# Fitting a helical minibinder to a minor tail protein

A β-sheet face poses an awkward chemical problem for a helical binder: nonpolar side chains lie among charged and polar groups, and covering any of the latter costs them their bonds to water. The target here was a minor tail protein, possibly a single domain of it, and the binder had 81 residues in three helices. All structures and effects came from computation, with no experimental measurement.

Target sequence: MNEHDMLRQVLEQQALALVGPLNMKLVLDNDDFVQPKDGKVWSEFWFETGKTTATTGGGAKGWERTSGVLQFTLKCPENTGNGPLLKVAAAIKRAFNRKQWNVPPEGYVSLDPVSVQAHGKPMGGLYHVIVDATFWFHHRDTAAPEFYE

Starting binder: MSYDDFSPEEKRRARREYKDVLDQLIELLRDPSLTPEERREARAGLRTVFGGLRYKLYNREAYRQFQRVVRVVRRLKRARQ

Predicted structure:
């Protein structure tokens, strides 16, 4: 299992941990989406990685850094306003803001400050709230030989 | 040619370009010198690039939108020389 699969697991686990406490439906990548019928807030969670750069000296076991961004897109039923969404967004921010988590076997992800952006039509349209954060994923290949041959 | 008919090679190149610009946008957003307006512009660009990567938008219209983000990134970086 490569480090990017481990990063996905760590980030998705943190997002999934919010489902119960926030009483929301969470849609992950590749899930079939069915809008909740019970008035729950629902969210899509996704992340994407950017460029990988070496951060220590040479060798196969050197540390690397990968930039990335994660995003929740929060939605709720029409004509409910965005008050419930902003409460969920604040809770997500509290859970993710500037957090650092280990990513096995040797790595960690460090989140930058979380941004909350309200979008939507104020006149009876569907509101959505974007909660995103950039991050740095620090990692190395612990299975690599000590030196490339 | 359909909207989703980039060749495999073109898709690989586009993905590399999107990821490179994503990294530059992340770097910009960490810069404390961005004004509120500049920060808003960088976040809008981030949403465009992120959407392109998430929904695999490897077509000519999406690529034109991406090129607009490239110009924004260049301007914001130049302003910090």
């Amino acid at each position: 299992m490569n480090e990017h699969d481990m990063l996905r697991q760590v980030l998705e686990q943190q997002a999934l941990a919010l489902v119960g406490p926030l009483n929301m439906k969470l849609v992950l990548d590749n899930d079939d989406f069915v809008q909740p019928k019970d008035g729950k807030v629902w969210s899509e969670f996704w992340f994407e990685t950017g460029k990988t750069t070496a951060t220590t000296g040479g060798g196969a076991k050197g540390w690397e850094r990968t930039s990335g961004v994660l995003q929740f897109t929060l939605k709720c039923p029409e004509n409910t306003g965005n008050g419930p969404l902003l409460k969920v967004a604040a809770a997500i921010k509290r859970a993710f803001n500037r957090k650092q988590w280990n990513v096995p076997p040797e790595g960690y992800v460090s989140l930058d400050p979380v941004s909350v952006q309200a979008h939507g039509k104020p006149m009876g349209g569907l509101y959505h709230v974007i909660v995103d954060a950039t991050f740095w994923f620090h990692h190395r290949d612990t299975a690599a030989p000590e030196f490339y041959e | 040619m359909s909207y989703d008919d980039f060749s495999p090679e073109e898709k690989r190149r586009a993905r590399r370009e999107y990821k490179d610009v994503l990294d530059q946008l992340i770097e910009l957003l960490r810069d404390p010198s961005l004004t509120p307006e500049e920060r808003r512009e960088a976040r809008a660009g981030l949403r465009t690039v992120f959407g392109g990567l998430r929904y695999k938008l490897y077509n000519r219209e999406a690529y034109r939108q991406f090129q607009r983000v490239v110009r924004v990134v260049r301007r914001l970086k130049r302003a910090r020389q």

Every mutation was in the binder, and the starting design was the first lead.

## Trial 1. p.Arg30His and p.Phe50Trp

Binder Arg30, in helix 1, formed a salt bridge with target Asp112 and lay against Trp136. Binder Phe50, in helix 2, covered target Trp46, Phe47, Glu48, Val69 and Gln71. Predicted affinity was essentially unchanged, and neither mutation was kept.

His30 gave up the salt bridge but hydrogen-bonded to the target backbone at Gly68 and Phe135, while Trp50 additionally reached target Leu70. Binder Asp20 and Asp23 lost their contacts with target Lys51, so gains and losses may have cancelled.

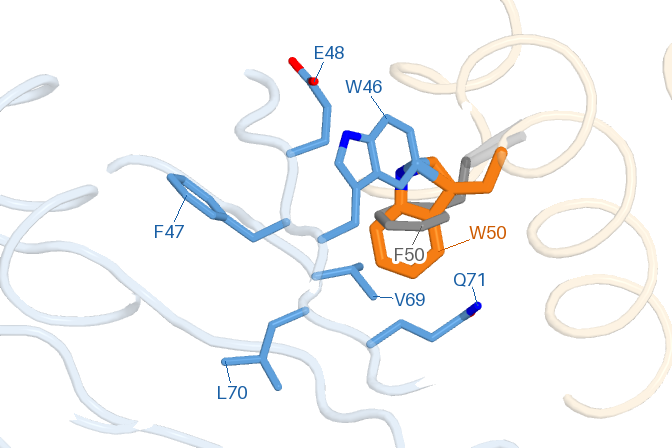
The p.Phe50Trp site, with the old side chain in gray, the new one in orange, and target Trp46, Phe47, Glu48, Val69, Leu70 and Gln71 in blue. Dashes in these pictures mark polar contacts in a single prediction; only those that persist from model to model count as bonds in the text.

## Trial 2. p.Lys19Leu and p.Asp23Thr

In helix 1, binder Lys19 paired with target Glu48 and hydrogen-bonded to Thr49, including its backbone. Binder Asp23 rested on target Lys51 and hydrogen-bonded to Ser67. The double mutant had lower predicted affinity and was set aside.

It could not be placed reliably on the target. Leucine cannot make lysine's polar bonds, but this trial alone could not separate the two mutations.

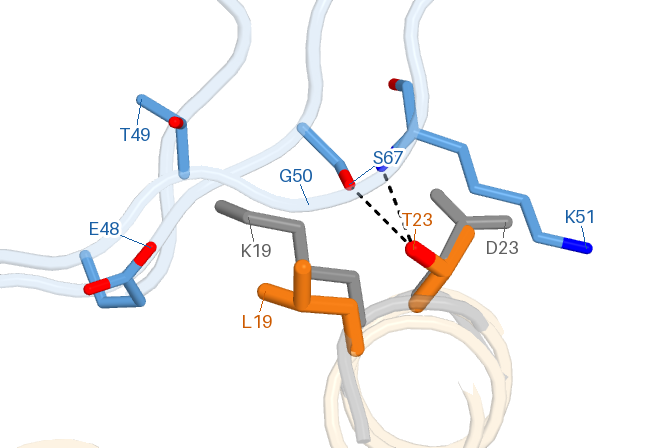
The p.Lys19Leu and p.Asp23Thr sites with target Glu48, Thr49, Gly50, Lys51 and Ser67.

## Trial 3. p.Asp23Thr

Binder Asp23, the partner of target Lys51 and Ser67, was now changed alone. Predicted affinity was much higher, and this design became the current lead.

Thr23 kept the hydrogen bond to Ser67, added one to the Lys51 backbone and nestled against both residues. Binder Ile26 and Glu27 also reached target Trp136. A neutral hydroxyl is probably cheaper to bury against a strand than a carboxylate. The result pointed to p.Lys19Leu as the liability in trial 2.

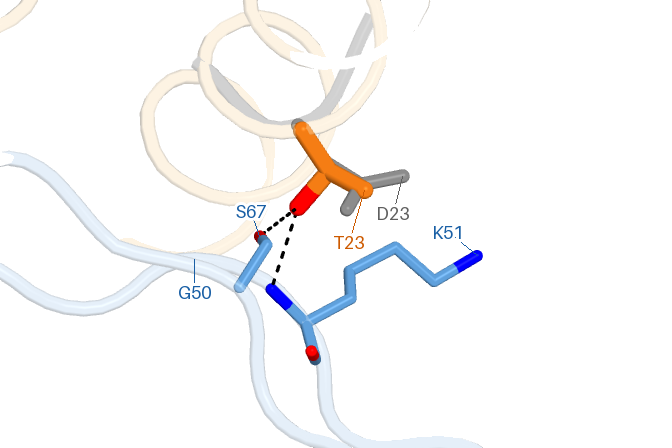
The p.Asp23Thr site with target Gly50, Lys51 and Ser67.

## Trial 4. p.Lys19Thr

In the current lead, binder Lys19 hydrogen-bonded to target Thr49 and lay over Gly50. With threonine there, predicted affinity was far lower, so lysine stayed.

Thr19 still touched Gly50 but was apparently too short to bond with Thr49. Binder Leu22 also lost target Val69, and a backbone hydrogen bond between binder Arg54 and target Glu48 disappeared.

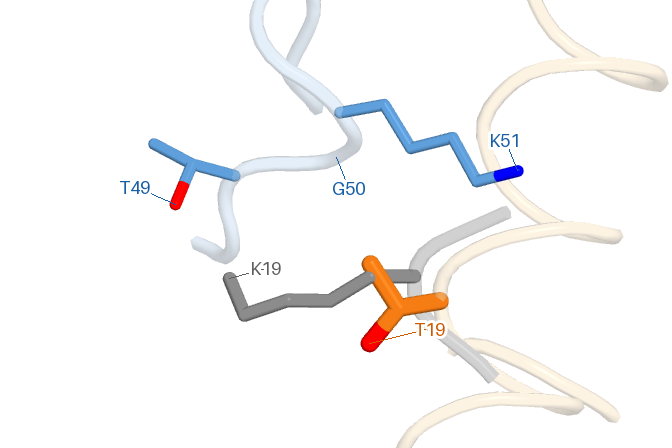
The p.Lys19Thr site with target Thr49, Gly50 and Lys51.

## Trial 5. p.Lys19Arg

Arginine preserved the positive charge of binder Lys19, the hydrogen-bond donor to target Thr49. The variant was lower in predicted affinity and was dropped.

Arg19 retained only the Gly50 contact, and a new hydrogen bond from binder Arg54 to target Asn30 did not compensate. Charge alone seemed insufficient: the flat guanidinium group may not fit where lysine's compact amine did.

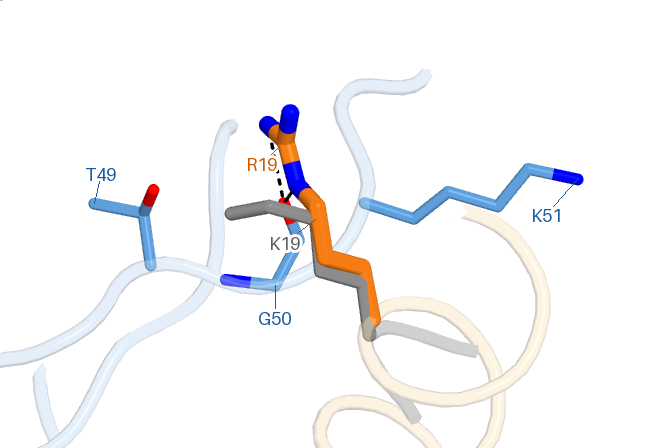
Target Thr49, Gly50 and Lys51 beside p.Lys19Arg.

## Trial 6. p.Lys19Glu and p.Arg47Gln

This trial reversed the charge of binder Lys19, beside target Thr49, and neutralized helix 2 Arg47, which hydrogen-bonded to target Gln117. Predicted affinity came out lower, and the current lead stood.

Glu19 touched Gly50 without bonding to Thr49, while Gln47 switched to target Gln71 and Asp132. The missing Thr49 bonds echoed trials 4 and 5, although Gln47 may also have contributed.

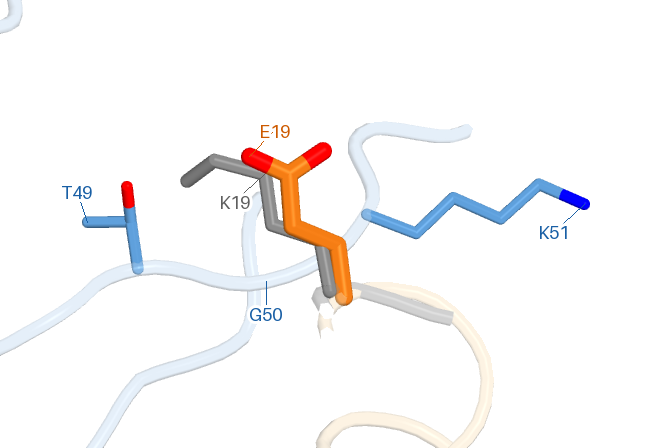
The p.Lys19Glu site with target Thr49, Gly50 and Lys51.

## Trial 7. p.Glu10Arg and p.Ile26Val

Both positions lay in helix 1. Binder Glu10 had no persistent target partner, whereas Ile26 spanned target Ser67, Gly68, Val69, Thr134 and Trp136. The pair gave higher predicted affinity and was carried forward in the current lead.

Arg10 likewise stayed clear of the target, and Val26 kept Ser67, Thr134 and Trp136. Binder Leu22 gained target Thr49, while Thr23 stopped packing against Lys51. The smaller valine may have let the helix settle better, or the added positive charge may have suited the acidic target; neither mutation was tested alone.

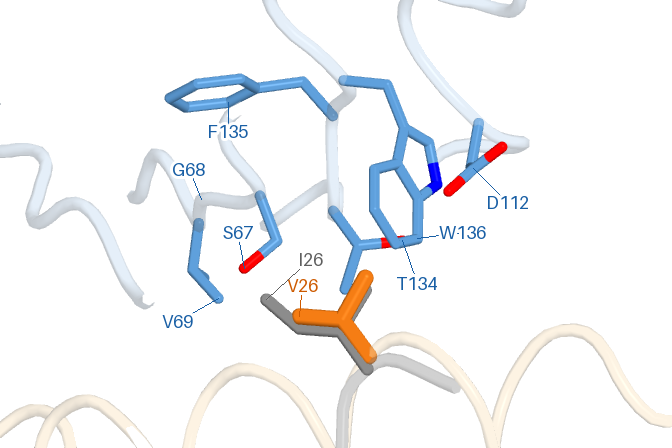
The p.Ile26Val site with target Ser67, Gly68, Val69, Asp112, Thr134, Phe135 and Trp136.

## Trial 8. p.Val26Leu

Binder Val26, seated against target Ser67, Thr134 and Trp136, was lengthened to leucine. Much lower predicted affinity ruled this mutation out.

Leu26 gained Gly68 but lost Trp136, and the binder shifted. Its Lys19 formed a salt bridge with target Glu48 while losing Gly50 and a hydrogen bond to Thr49. Since the equally large isoleucine had been accommodated, branching at the β-carbon probably mattered more than volume.

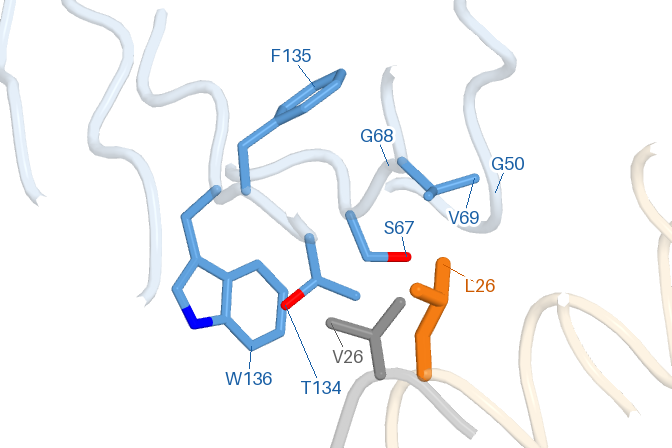
The p.Val26Leu site with target Gly50, Ser67, Gly68, Val69, Thr134, Phe135 and Trp136.

## Trial 9. p.Leu22Arg and p.Arg47Phe

Binder Leu22, in helix 1, lay against target Glu48, Thr49 and Val69, and binder Arg47 hydrogen-bonded to target Gln117. Together the mutations left predicted affinity far lower, and both were discarded.

No dependable binding position emerged. Burying a charge near Val69 and removing the Gln117 bond were both plausible causes.

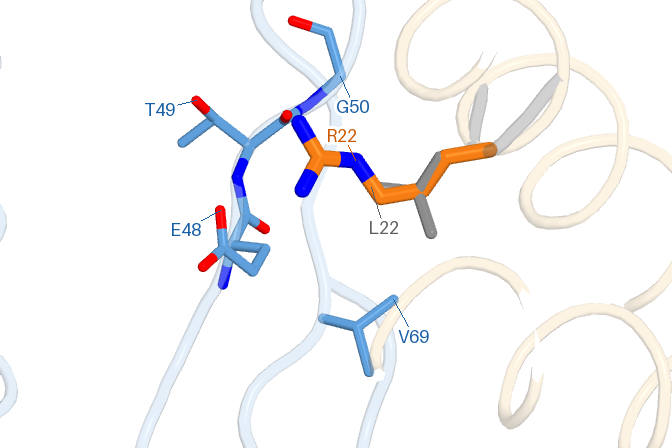
The p.Leu22Arg variant overlaid on the earlier design's pose, with target Glu48, Thr49, Gly50 and Val69.

## Trial 10. p.Arg78Ala

Binder Arg78, in helix 3, made no lasting contact with the target. Predicted affinity hardly moved, and the current lead was retained.

Ala78 made none either, consistent with a position outside the interface.

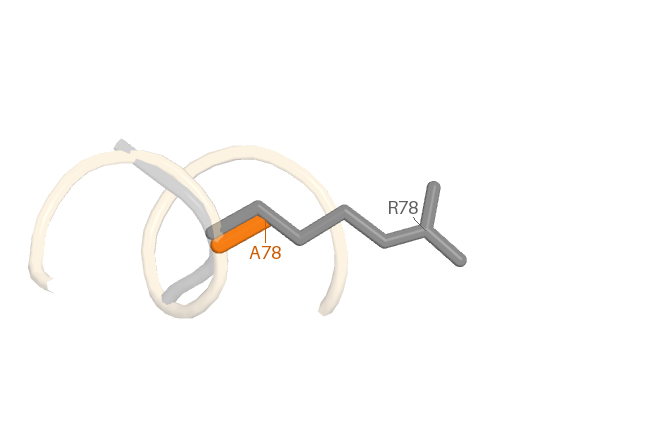
The p.Arg78Ala site, with no target residue near enough to draw.

## Trial 11. p.Arg16Glu and p.Arg40Val

Neither binder Arg16, in helix 1, nor Arg40, in helix 2, engaged the target consistently. The variant's predicted affinity was about the same, and it was not adopted.

Both replacements also lacked stable contacts. Tolerance of this much lost positive charge argued against a simple net-charge explanation for trial 7.

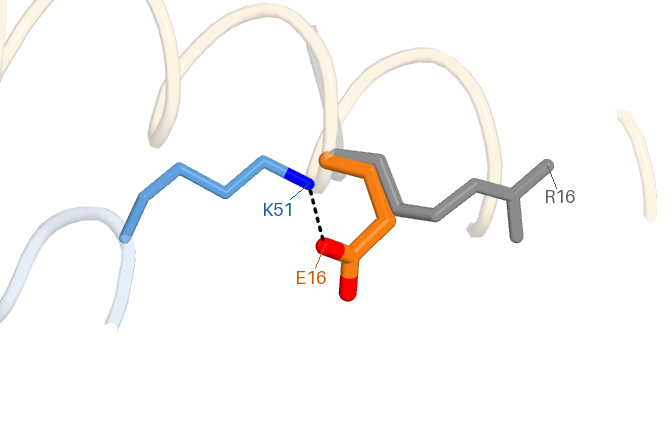
The p.Arg16Glu site with target Lys51.

## Trial 12. p.Arg68Ala and p.Val73Ala

Binder Arg68 and Val73 sat in helix 3 without regular target partners. Shortening both resulted in lower predicted affinity, so the originals remained.

Neither alanine engaged the target, yet binder Leu22 traded target Glu48 and Thr49 for Gly68. Altered packing within the binder was one possibility, but the contacts did not establish a cause.

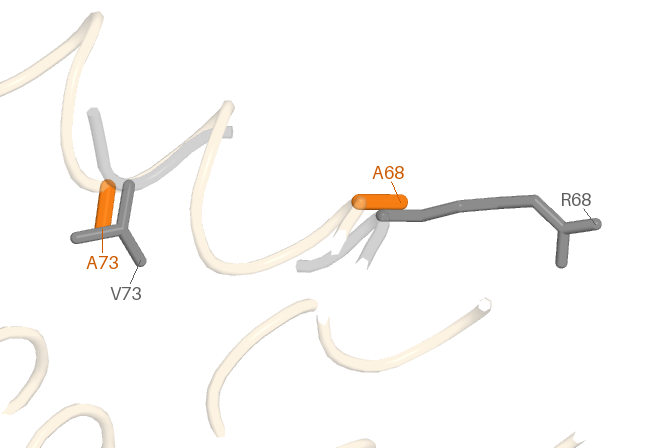
The p.Arg68Ala and p.Val73Ala sites, with no target residue near enough to draw.

## Trial 13. p.Val26Thr

Threonine replaced one methyl of binder Val26, next to target Ser67, Thr134 and Trp136, with a hydroxyl. Predicted affinity was lower, and valine was kept.

Thr26 touched the same residues, so contacts alone did not explain the difference. Its hydroxyl gained no hydrogen bond to the target and probably paid a price for leaving water.

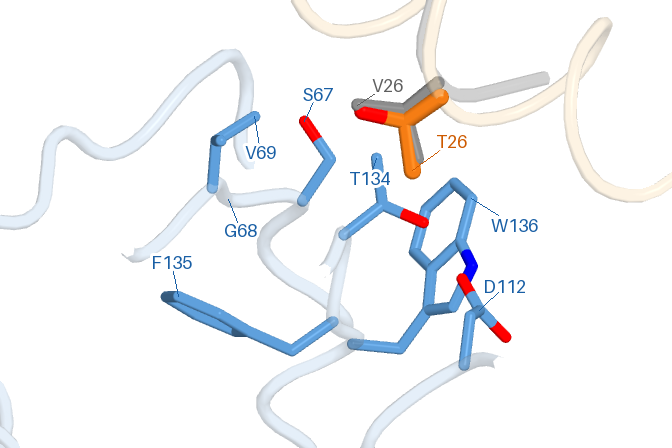
The p.Val26Thr site with target Ser67, Gly68, Val69, Asp112, Thr134, Phe135 and Trp136.

## Trial 14. p.Leu22Glu

Binder Leu22, covering target Glu48, Thr49 and Val69, became an acid. The mutation brought much lower predicted affinity and was rejected.

The binding position became uncertain. Glutamate might be repelled by Glu48, but since the Arg22 variant also fared poorly, the simpler inference was that this site needed a nonpolar side chain.

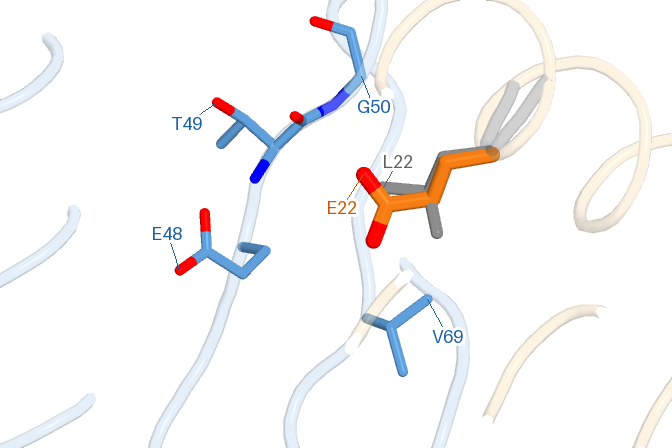
The p.Leu22Glu variant overlaid on the earlier design's pose, with target Glu48, Thr49, Gly50 and Val69.

## Trial 15. p.Val26Pro

Proline was placed within helix 1, where binder Val26 met target Ser67, Thr134 and Trp136. Predicted affinity fell far below that of the current lead, which was retained.

The complex could not be modelled with confidence. Proline lacks a backbone amide hydrogen and probably distorted the helix carrying many of the contacts.

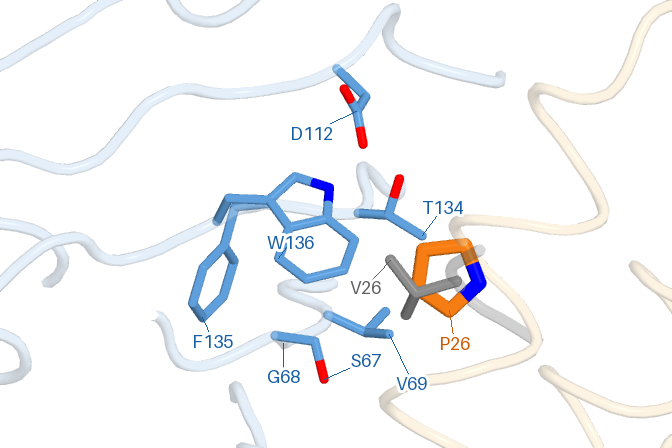
The p.Val26Pro variant overlaid on the earlier design's pose, with target Ser67, Gly68, Val69, Asp112, Thr134, Phe135 and Trp136.

## Trial 16. p.Asp20Thr and p.Leu53Pro

Binder Asp20, in helix 1, formed a salt bridge with target Lys51, and Leu53, in helix 2, leaned on target Glu48. This combination was much lower in predicted affinity and was not kept.

No trustworthy arrangement was found. Proline may have disrupted helix 2, but its effect could not be separated from removal of the Asp20 charge.

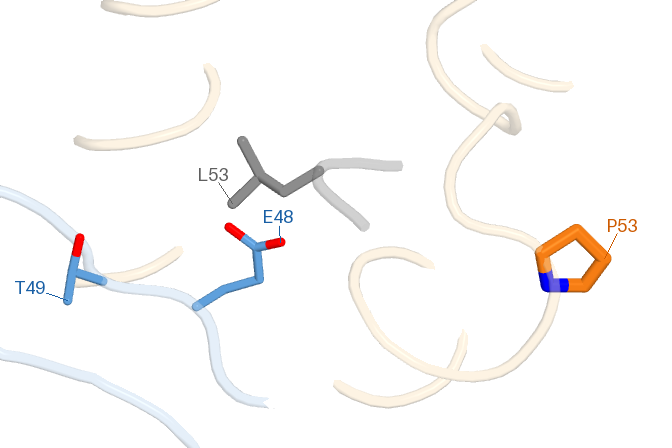
The p.Leu53Pro variant overlaid on the earlier design's pose, with target Glu48 and Thr49.

## What this target wants from a binder

The best design came from trial 7 and carried p.Glu10Arg, p.Asp23Thr and p.Ile26Val. Its interface was confidently modelled, and its predicted affinity was far higher than that of the start.

Final binder: MSYDDFSPERKRRARREYKDVLTQLVELLRDPSLTPEERREARAGLRTVFGGLRYKLYNREAYRQFQRVVRVVRRLKRARQ

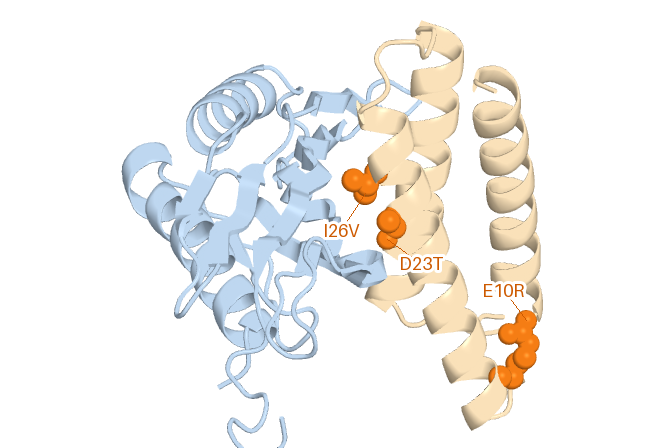
The whole final complex, with the target in pale blue, the binder in pale orange and side chains that differed from the start as orange spheres.

On binder helix 1, the predictions favored Lys19 bonding to target Thr49, nonpolar Leu22 over target Val69, and neutral Thr23 bonding to target Ser67 and the Lys51 backbone. Position 26 suited a nonpolar, β-branched side chain against target Thr134 and Trp136. Binder Asp20 and Arg30 flanked these with salt bridges to target Lys51 and Asp112, though neither was tested alone.

On helix 2, aromatic Phe50 covered the target patch around Trp46 and Val69, assisted by binder Leu46 and Leu53. Binder Arg43, Arg47 and Arg54 supplied polar links to target Asp132, Gln117 and Glu44, respectively. These roles rested mainly on modelled contacts.

The predictions disfavored replacing binder Lys19, even with arginine, putting a charge at position 22, using leucine or threonine at 26, and introducing proline into the contacting helices. Positions 16, 40 and 78 appeared tolerant, but trimming 68 and 73 together lowered predicted affinity even though both lay outside the interface.